How can a small helical protein grip a surface made largely of loops, where oily side chains sit among positive charges and exposed backbone groups? That is the chemical problem posed by this site on an ASCH domain-containing protein from Burkholderia. The starting design is a minibinder of 65 residues, with three helices and a short tail. All structures and changes in binding described here are computed, not measured in the lab.

Target sequence: MKDIPAMPRSALSIVKPAVDDIVAGRKRVEIRSWAPPAMPLRDLVLVQNTIFLRQDGQEDPDGIALAMVDVMGVHDWTPDEARSQGKQWCAGYVCWELVNVRQIAPPVPCVAKRGIYALPDDFGKVS

Starting binder: NLGETKKEMMKLYKEFESLFTEQQKKEALQIMMEILKEGKEEGKSKEKILKEFKDVLRKMALNDN

Predicted complex (target, then binder):
Amino acid sequence: MKDIPAMPRSALSIVKPAVDDIVAGRKRVEIRSWAPPAMPLRDLVLVQNTIFLRQDGQEDPDGIALAMVDVMGVHDWTPDEARSQGKQWCAGYVCWELVNVRQIAPPVPCVAKRGIYALPDDFGKVS
Amino acid sequence: NLGETKKEMMKLYKEFESLFTEQQKKEALQIMMEILKEGKEEGKSKEKILKEFKDVLRKMALNDN
């Protein structure tokens, strides 16, 4: 018997209210100091969490998966772009271009982690 | 000295304060004290401590976990 394991879903955590803003269309890019590990990055789950995670291994148990997106482009974050967003610009940041935004309804609780991480096999199951 | 490092960290914090919610202000000040304590225990230079804190402040302002 041969089993082909399912690919785990990838997730990215963003502190509230950023994923609400993405779902509403008010926010169209995610600004990070690092590029996506692969391009395109499809079916990326966005987990909205409540506190800033500073150190490797820190988790936020109050995460909520609210959306799924595709990342189909990346561009350098520019001073003009930062100004239009009401943000303070700094060098070394890129914008992940978010498209195909799909709301997860009902929202799914999950533990938020740093970086891009795999969701557990039971993601979305009632416990 | 550590008192001077803390004063400089407070200056950095003030540059970002207007961008933060009240919760983020509380988080940033707590993290300031954590970074200062950790840096002292590990023997880090003032410059490294300030860089670490500035990086945190930038990321907090962008919600960049």
């Amino acid at each position: 018997m041969k089993d082909i394991p399912a690919m785990p879903r990838s997730a990215l955590s963003i502190v509230k209210p950023a994923v609400d803003d993405i779902v509403a269309g008010r926010k169209r890019v995610e600004i990070r100091s690092w590029a996506p590990p692969a391009m395109p990055l499809r079916d990326l789950v966005l987990v909205q969490n409540t506190i800033f995670l500073r150190q490797d291994g820190q988790e936020d148990p109050d995460g909520i998966a609210l959306a799924m997106v595709d990342v189909m482009g990346v561009h350098d974050w520019t001073p003009d772009e930062a100004r239009s967003q009401g943000k303070q610009w700094c060098a070394g940041y890129v914008c992940w271009e978010l498209v195909n935004v799909r709301q997860i309804a009902p929202p799914v609780p999950c533990v938020a982690k740093r970086g891009i991480y795999a969701l557990p096999d039971d993601f979305g199951k009632v416990s | 000295n550590l008192g001077e490092t803390k004063k400089e960290m407070m200056k950095l914090y003030k540059e970002f304060e207007s961008l933060f919610t009240e919760q983020q202000k509380k988080e940033a000040l707590q993290i300031m004290m954590e970074i200062l304590k950790e840096g002292k225990e590990e023997g880090k230079s003032k410059e490294k401590i300030l860089k670490e804190f500035k990086d945190v402040l930038r990321k907090m302002a962008l919600n960049d976990n």

Each mutant is made from the best design so far and compared with it. Its edits are carried forward only if the prediction improves.

Q: How does the L62R/N63R mutant bind compared with the starting design?

A: It is predicted to bind far more weakly. Binder Leu62, at the end of helix 3, originally nestles among target Ile31, Trp77, Lys87 and Tyr93, while binder Asn63 rests against target Val15. With both arginines, no reliable bound structure emerges. Long, positive side chains probably suit these largely nonpolar contacts poorly, though neither edit can be blamed alone.

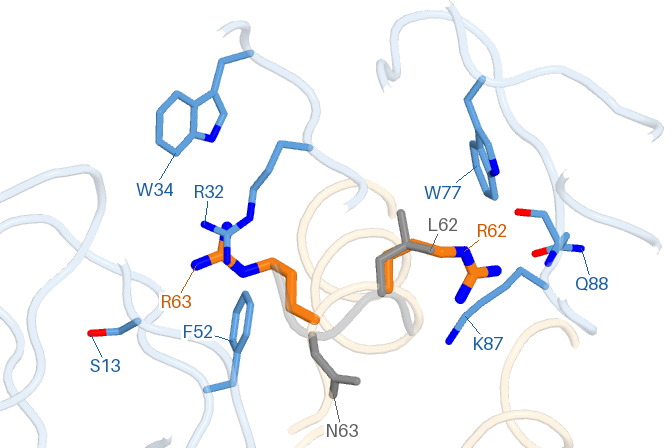
L62R/N63R is laid onto the earlier pose, with old side chains in gray, new ones in orange and target residues, including Trp77 and Lys87, in blue. Throughout, dashed lines are the polar contacts of just the one model drawn; the discussion ignores those that don't recur across predictions.

Q: How does the I31Y mutant fare against the target?

A: It fares worse in the prediction. Binder Ile31, in helix 2, leans on target Arg54. Tyrosine keeps that contact and adds a hydrogen bond to the backbone of target Phe52. Elsewhere, binder Asp64 gains hydrogen bonds and binder Gln23 loses its bond to target Thr50. The ring may be too bulky here, but the contacts give no clear cause.

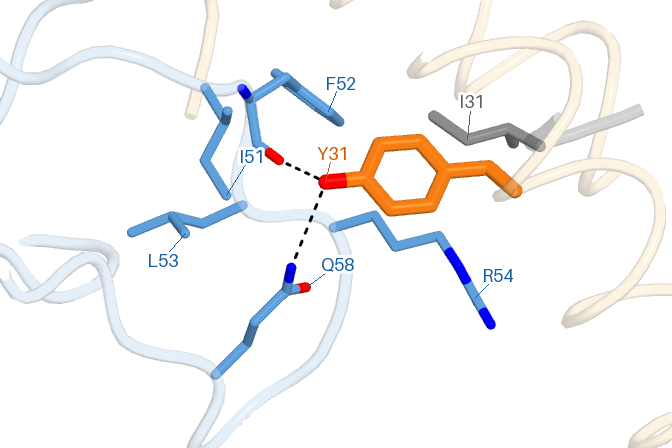
I31Y is shown beside target Phe52 and Arg54.

Q: Does M60F strengthen, weaken or preserve binding?

A: It greatly weakens predicted binding. Binder Met60, in helix 3, lies against target Phe52, whereas the mutant cannot be placed on the target with confidence. Both side chains are hydrophobic, so shape is the likely problem: a rigid ring may not fit where flexible methionine does.

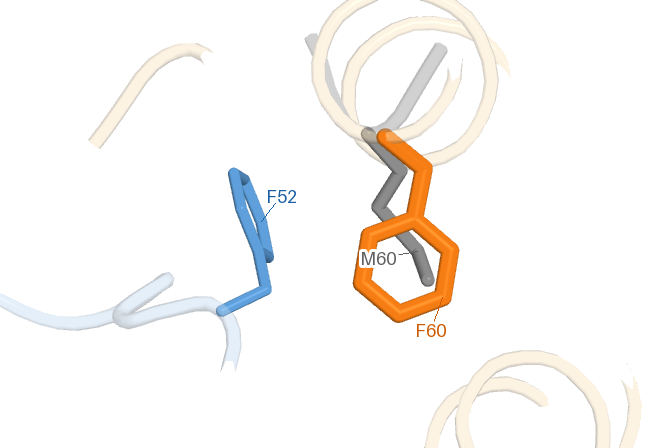
M60F is shown with target Phe52.

Q: How does the D64E mutant bind compared with the best design so far?

A: It is predicted to bind more tightly, and the edit is carried forward. In the binder's tail, Asp64 touches target Arg32 and forms a salt bridge with it. Glutamate keeps the contact without the bridge, and the backbone of binder Asn65 gains a hydrogen bond to that arginine. The extra methylene may let the tail settle more comfortably.

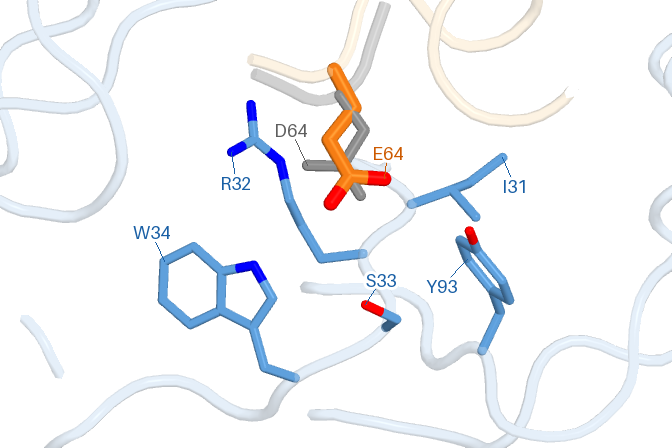
D64E is shown near target Arg32, Ser33 and Trp34.

Q: How does E27Y fare when added to the design carrying D64E?

A: It is predicted to fare worse. Binder Glu27, in helix 2, hydrogen-bonds to the backbone of target Phe52. Tyrosine does so too and also presses against that residue, while binder Gln23 loses its bond to target Thr50. A slimmer, acidic side chain may suit this stretch of backbone better.

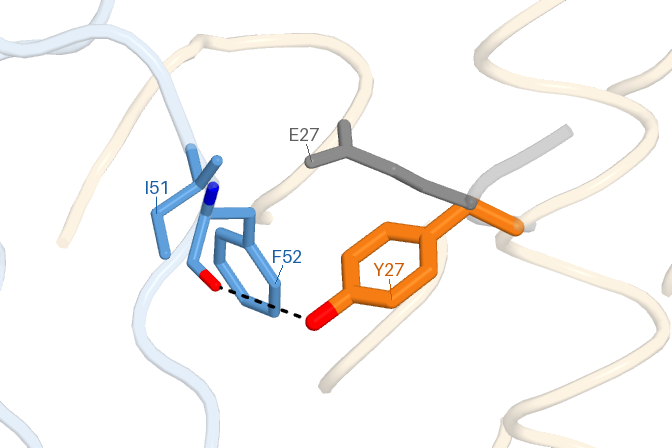
E27Y is shown beside target Ile51 and Phe52.

Q: What is the estimated effect of M60G on binding?

A: It weakens binding greatly, by this prediction. Without the methionine side chain, this helix 3 position only grazes target Phe52, and a new hydrogen bond from binder Asn65 to the backbone of target Ile51 does not compensate. Glycine probably leaves a gap and may loosen the helix. Together with M60F, this suggests a need for a closely fitting side chain.

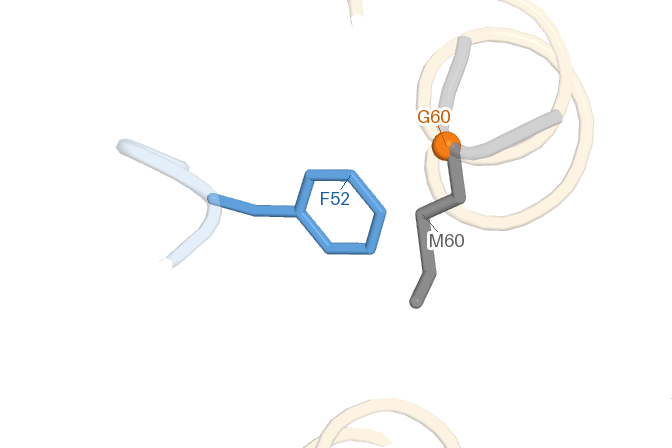
M60G is shown with target Phe52.

Q: How does the F16I/V56I mutant bind compared with the best design so far?

A: It is expected to bind about as well. In helix 1, binder Phe16 rests on target Gln88, which isoleucine hardly reaches. In helix 3, binder Ile56 meets target Phe52 and Arg54 just as valine does. Both edits seem tolerated, although opposing effects could cancel.

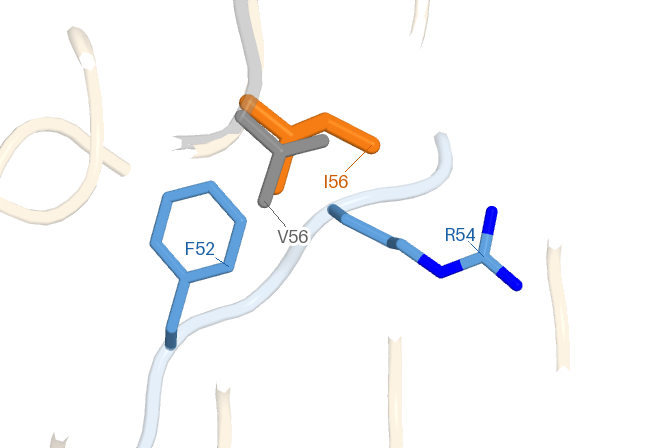
The V56I edit is shown against target Phe52 and Arg54.

Q: How does I31Q fare?

A: About equally, in the prediction. Binder Ile31 contacts target Phe52 and Arg54 in the best design so far. Glutamine gives up the phenylalanine but stays against the arginine and hydrogen-bonds to it, while binder Glu27 and Asn65 gain contacts. This helix 2 position apparently accepts a moderately sized polar group more readily than a tyrosine ring.

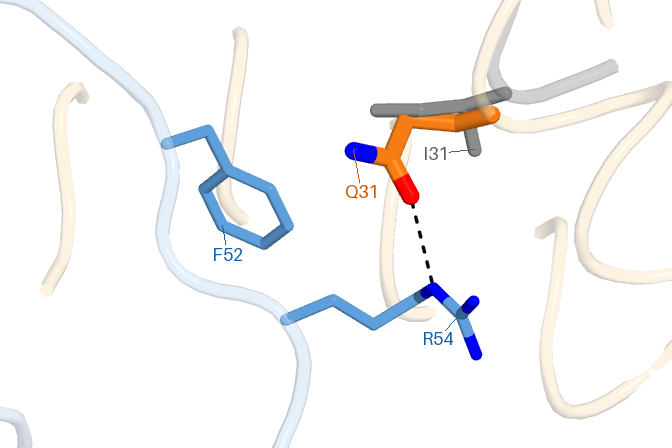
I31Q is shown beside target Phe52 and Arg54.

Q: Does E38Y strengthen, weaken or preserve binding?

A: It weakens predicted binding. Binder Glu38, in helix 2, forms a salt bridge with target Arg54, whereas tyrosine finds no lasting partner. Binder Val56 also loses touch with that arginine. The negative charge plausibly helps hold the arginine against the binder.

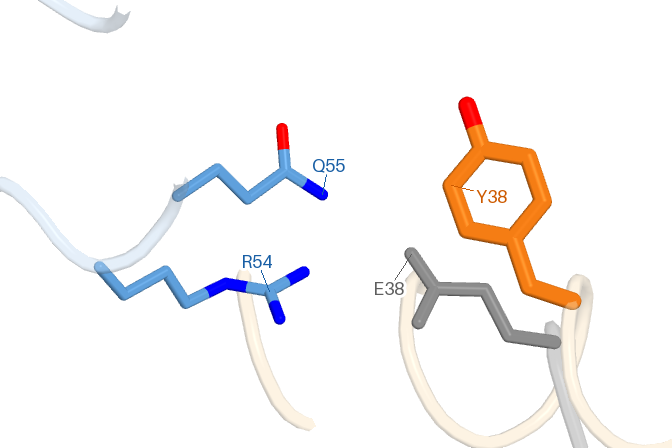
E38Y is shown near target Arg54 and Gln55.

Q: How does the F16Q mutant bind compared with the best design so far?

A: Its computed binding is about the same. Glutamine replaces the ring's contact with target Gln88 by a hydrogen bond. Binder Arg58 also reaches target Tyr93, and binder Asn65 bonds to the backbone of target Ser13. An aromatic side chain seems unnecessary at this helix 1 position.

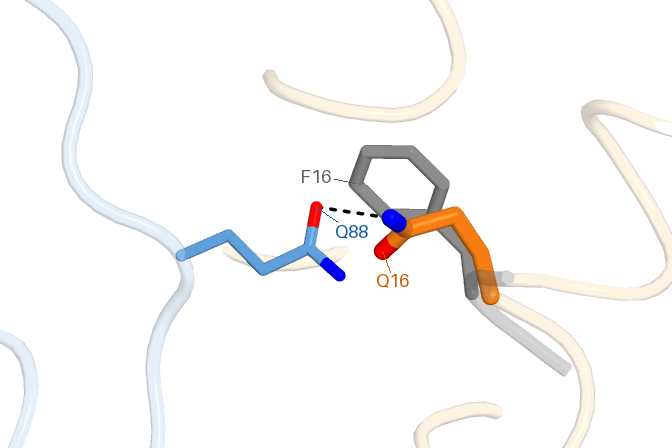
F16Q is shown with target Gln88.

Q: How does the Q23V mutant fare against the target?

A: It is predicted to fare about equally. Binder Gln23, in helix 2, hydrogen-bonds to the backbone of target Thr50. Valine makes no persistent contact, though binder Glu27 now touches target Ile51. The bond appears dispensable, so its loss alone is unlikely to explain the I31Y and E27Y results.

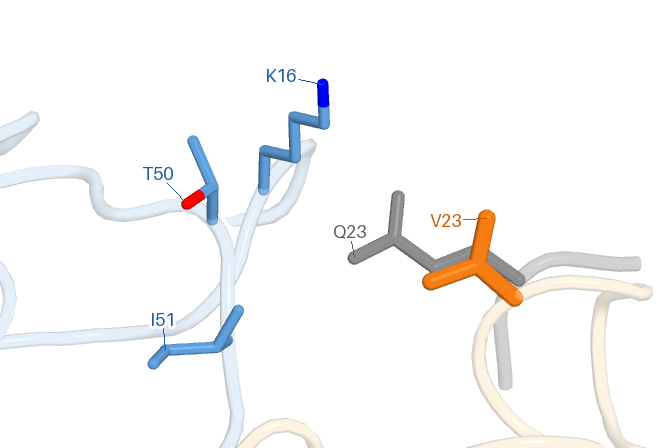
Q23V is shown near target Lys16, Thr50 and Ile51.

Q: What is the estimated effect of R58K on binding?

A: It roughly preserves predicted binding. Binder Arg58, in helix 3, lies against target Cys90, and lysine does the same. Both offer a long, flexible chain with a positive tip, which probably makes them interchangeable here.

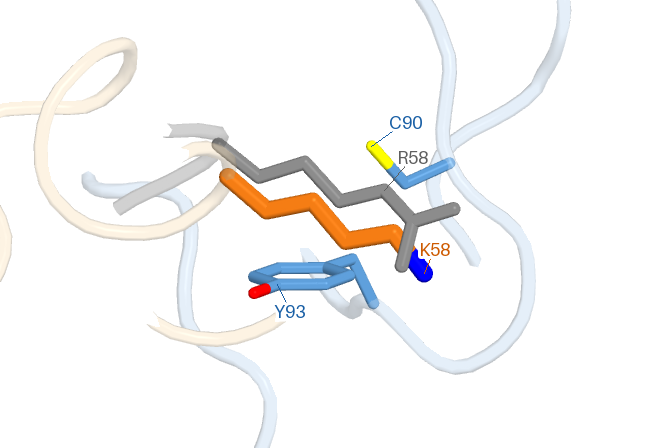
R58K is shown beside target Cys90 and Tyr93.

Q: How does the Q23Y/E64L mutant bind compared with the best design so far?

A: It is predicted to bind far more weakly. Binder Tyr23 rests on target Thr50 without glutamine's hydrogen bond. In the tail, leucine abandons glutamate's contact with target Arg32 and merely brushes target Val15. Removing an acid beside an arginine may displace the tail, but the tyrosine could also contribute to the loss.

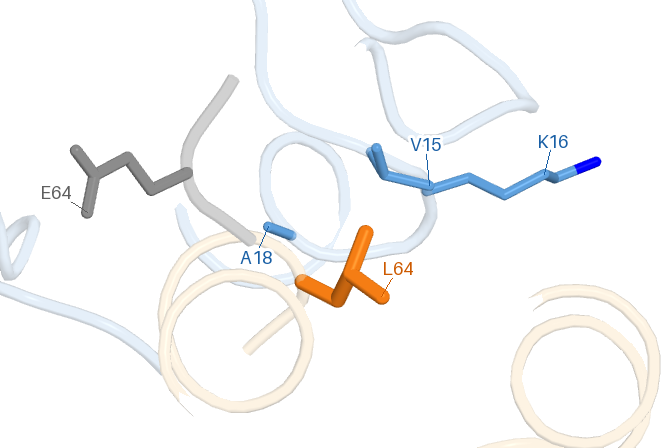
E64L is shown near target Val15, Lys16 and Ala18, with the old binder laid onto the new pose.

Q: How does the E15V/E64D mutant fare?

A: It fares far worse in the prediction. Binder position 15, in helix 1, has no stable target contact before or after. The restored Asp64 touches target Arg32 and hydrogen-bonds to target Ser33, Trp34 and Tyr93. However, binder Leu62 loses target Ile31, and binder Asn63 and Asn65 lose their hydrogen bonds to target Val15 and Asn49, respectively. Aspartate may draw the tail out of position, consistent with the D64E result, while valine's poor fit in helices could add to the cost.

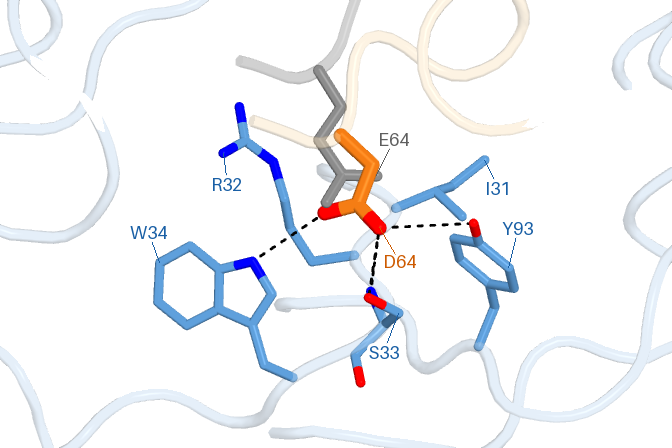
The E64D edit is shown among target Arg32, Ser33, Trp34 and Tyr93.

Q: Does N63V strengthen, weaken or preserve binding?

A: It greatly weakens modelled binding. In the tail, binder Asn63 sits against target Val15, and their backbones share a hydrogen bond. Valine keeps the contact but loses the bond. Because it branches close to the main chain, it may disfavor the shape that this pairing requires.

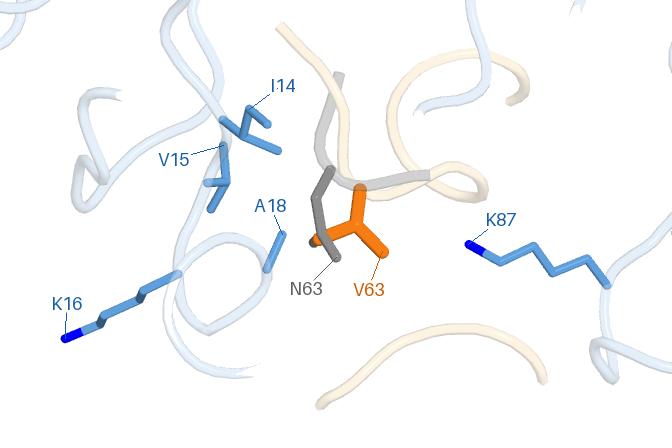
N63V is shown near target Ile14, Val15 and Lys16.

Q: How does the E15L mutant bind compared with the best design so far?

A: It is expected to bind about as well. Neither glutamate nor leucine at this helix 1 position engages the target steadily. The charge therefore seems unimportant, which points toward aspartate in the E15V/E64D result, although leucine is not a direct test of valine.

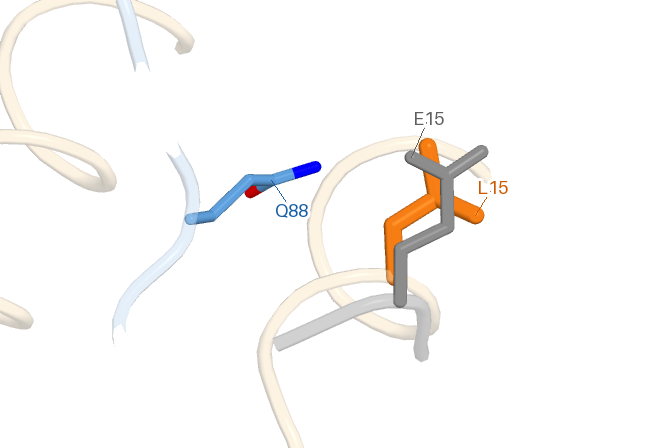
E15L is shown with target Gln88.

Q: How does the L19V/N63W mutant fare against the target?

A: It is predicted to fare far worse. Binder Leu19, in helix 1, just skims target Gly86, and valine has no lasting contact. Binder Trp63 keeps the backbone bond to target Val15 and spreads onto target Pro17 and Ala18. These contacts do not explain the loss. The large ring may strain the tail, but the effects of the edits cannot be separated.

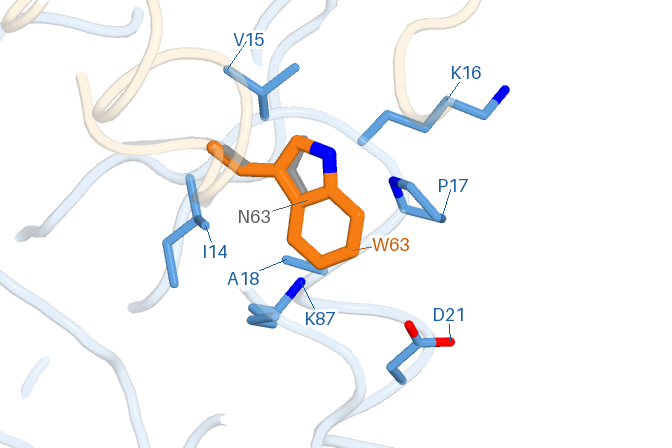
The N63W edit is shown beside target Val15, Pro17 and Ala18.

Q: Does R58H/A61S strengthen, weaken or preserve binding?

A: It greatly strengthens predicted binding, and both helix 3 edits are kept. Binder His58 retains arginine's contact with target Cys90 and adds target Gln88. Binder Ser61 bonds through its backbone to target Lys87, as alanine does. The tail shifts too: binder Asn65 gives up its bond to target Arg32 and its earlier contacts with target Leu53, pairing backbone to backbone with that leucine instead. It also settles against target Asn49 and bonds to the backbone of target Lys113. The compact ring and the reseated tail may both help, but neither edit can be credited alone.

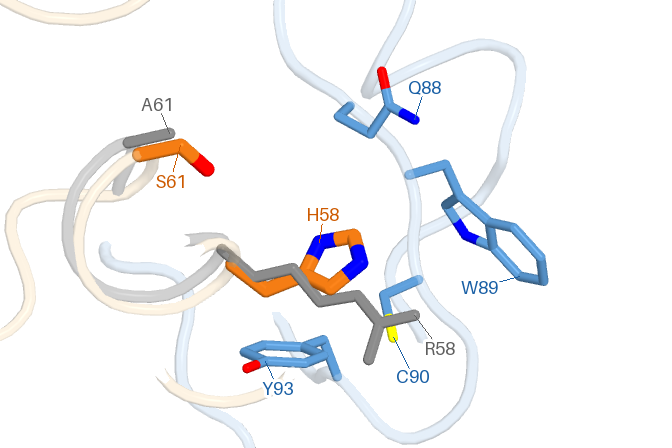
R58H/A61S is shown near target Gln88, Trp89, Cys90 and Tyr93.

Q: Which design is best overall?

A: The design carrying R58H/A61S/D64E. It is predicted to bind far better than the starting design, and its interface is modelled with confidence.

Final binder: NLGETKKEMMKLYKEFESLFTEQQKKEALQIMMEILKEGKEEGKSKEKILKEFKDVLHKMSLNEN

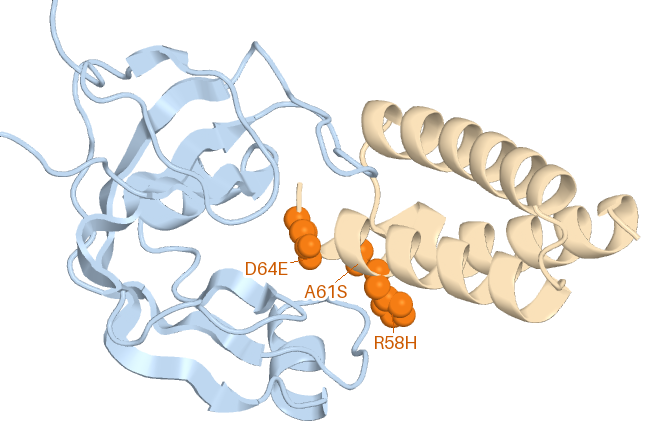
The whole final complex is shown with the target in pale blue, the binder in pale orange and the side chains that differ from the start as orange spheres.

Q: What does this target want from a binder?

A: The predictions favor a close nonpolar fit in two places. Around target Phe52, the binder supplies flexible Met60, supported by Ile31, Val56 and Lys59. Among target Ile31, Trp77, Lys87 and Tyr93, it supplies Leu62. Acids complete the grip, with binder Glu34 and Glu38 pairing with target Arg54 and binder Glu27 bonding to the nearby target backbone.

They also favor histidine at binder position 58 together with serine at 61, followed by a tail that pairs with the target's backbone. In that tail, asparagine is preferred at 63 and glutamate over aspartate at 64, while Asn65 reaches target Asn49 and Leu53. Binder positions 15, 16, 23 and 31 tolerate some edits without gain.

The edits to avoid, by these predictions, are phenylalanine or glycine at binder position 60, tyrosine at 27, 31 or 38, and valine at 63. Arginines at 62 and 63, tryptophan at 63 and leucine at 64 are also suspect, though each appears only alongside another edit. Added contacts alone are a poor guide, since several mutants gain them and are still predicted to bind more weakly.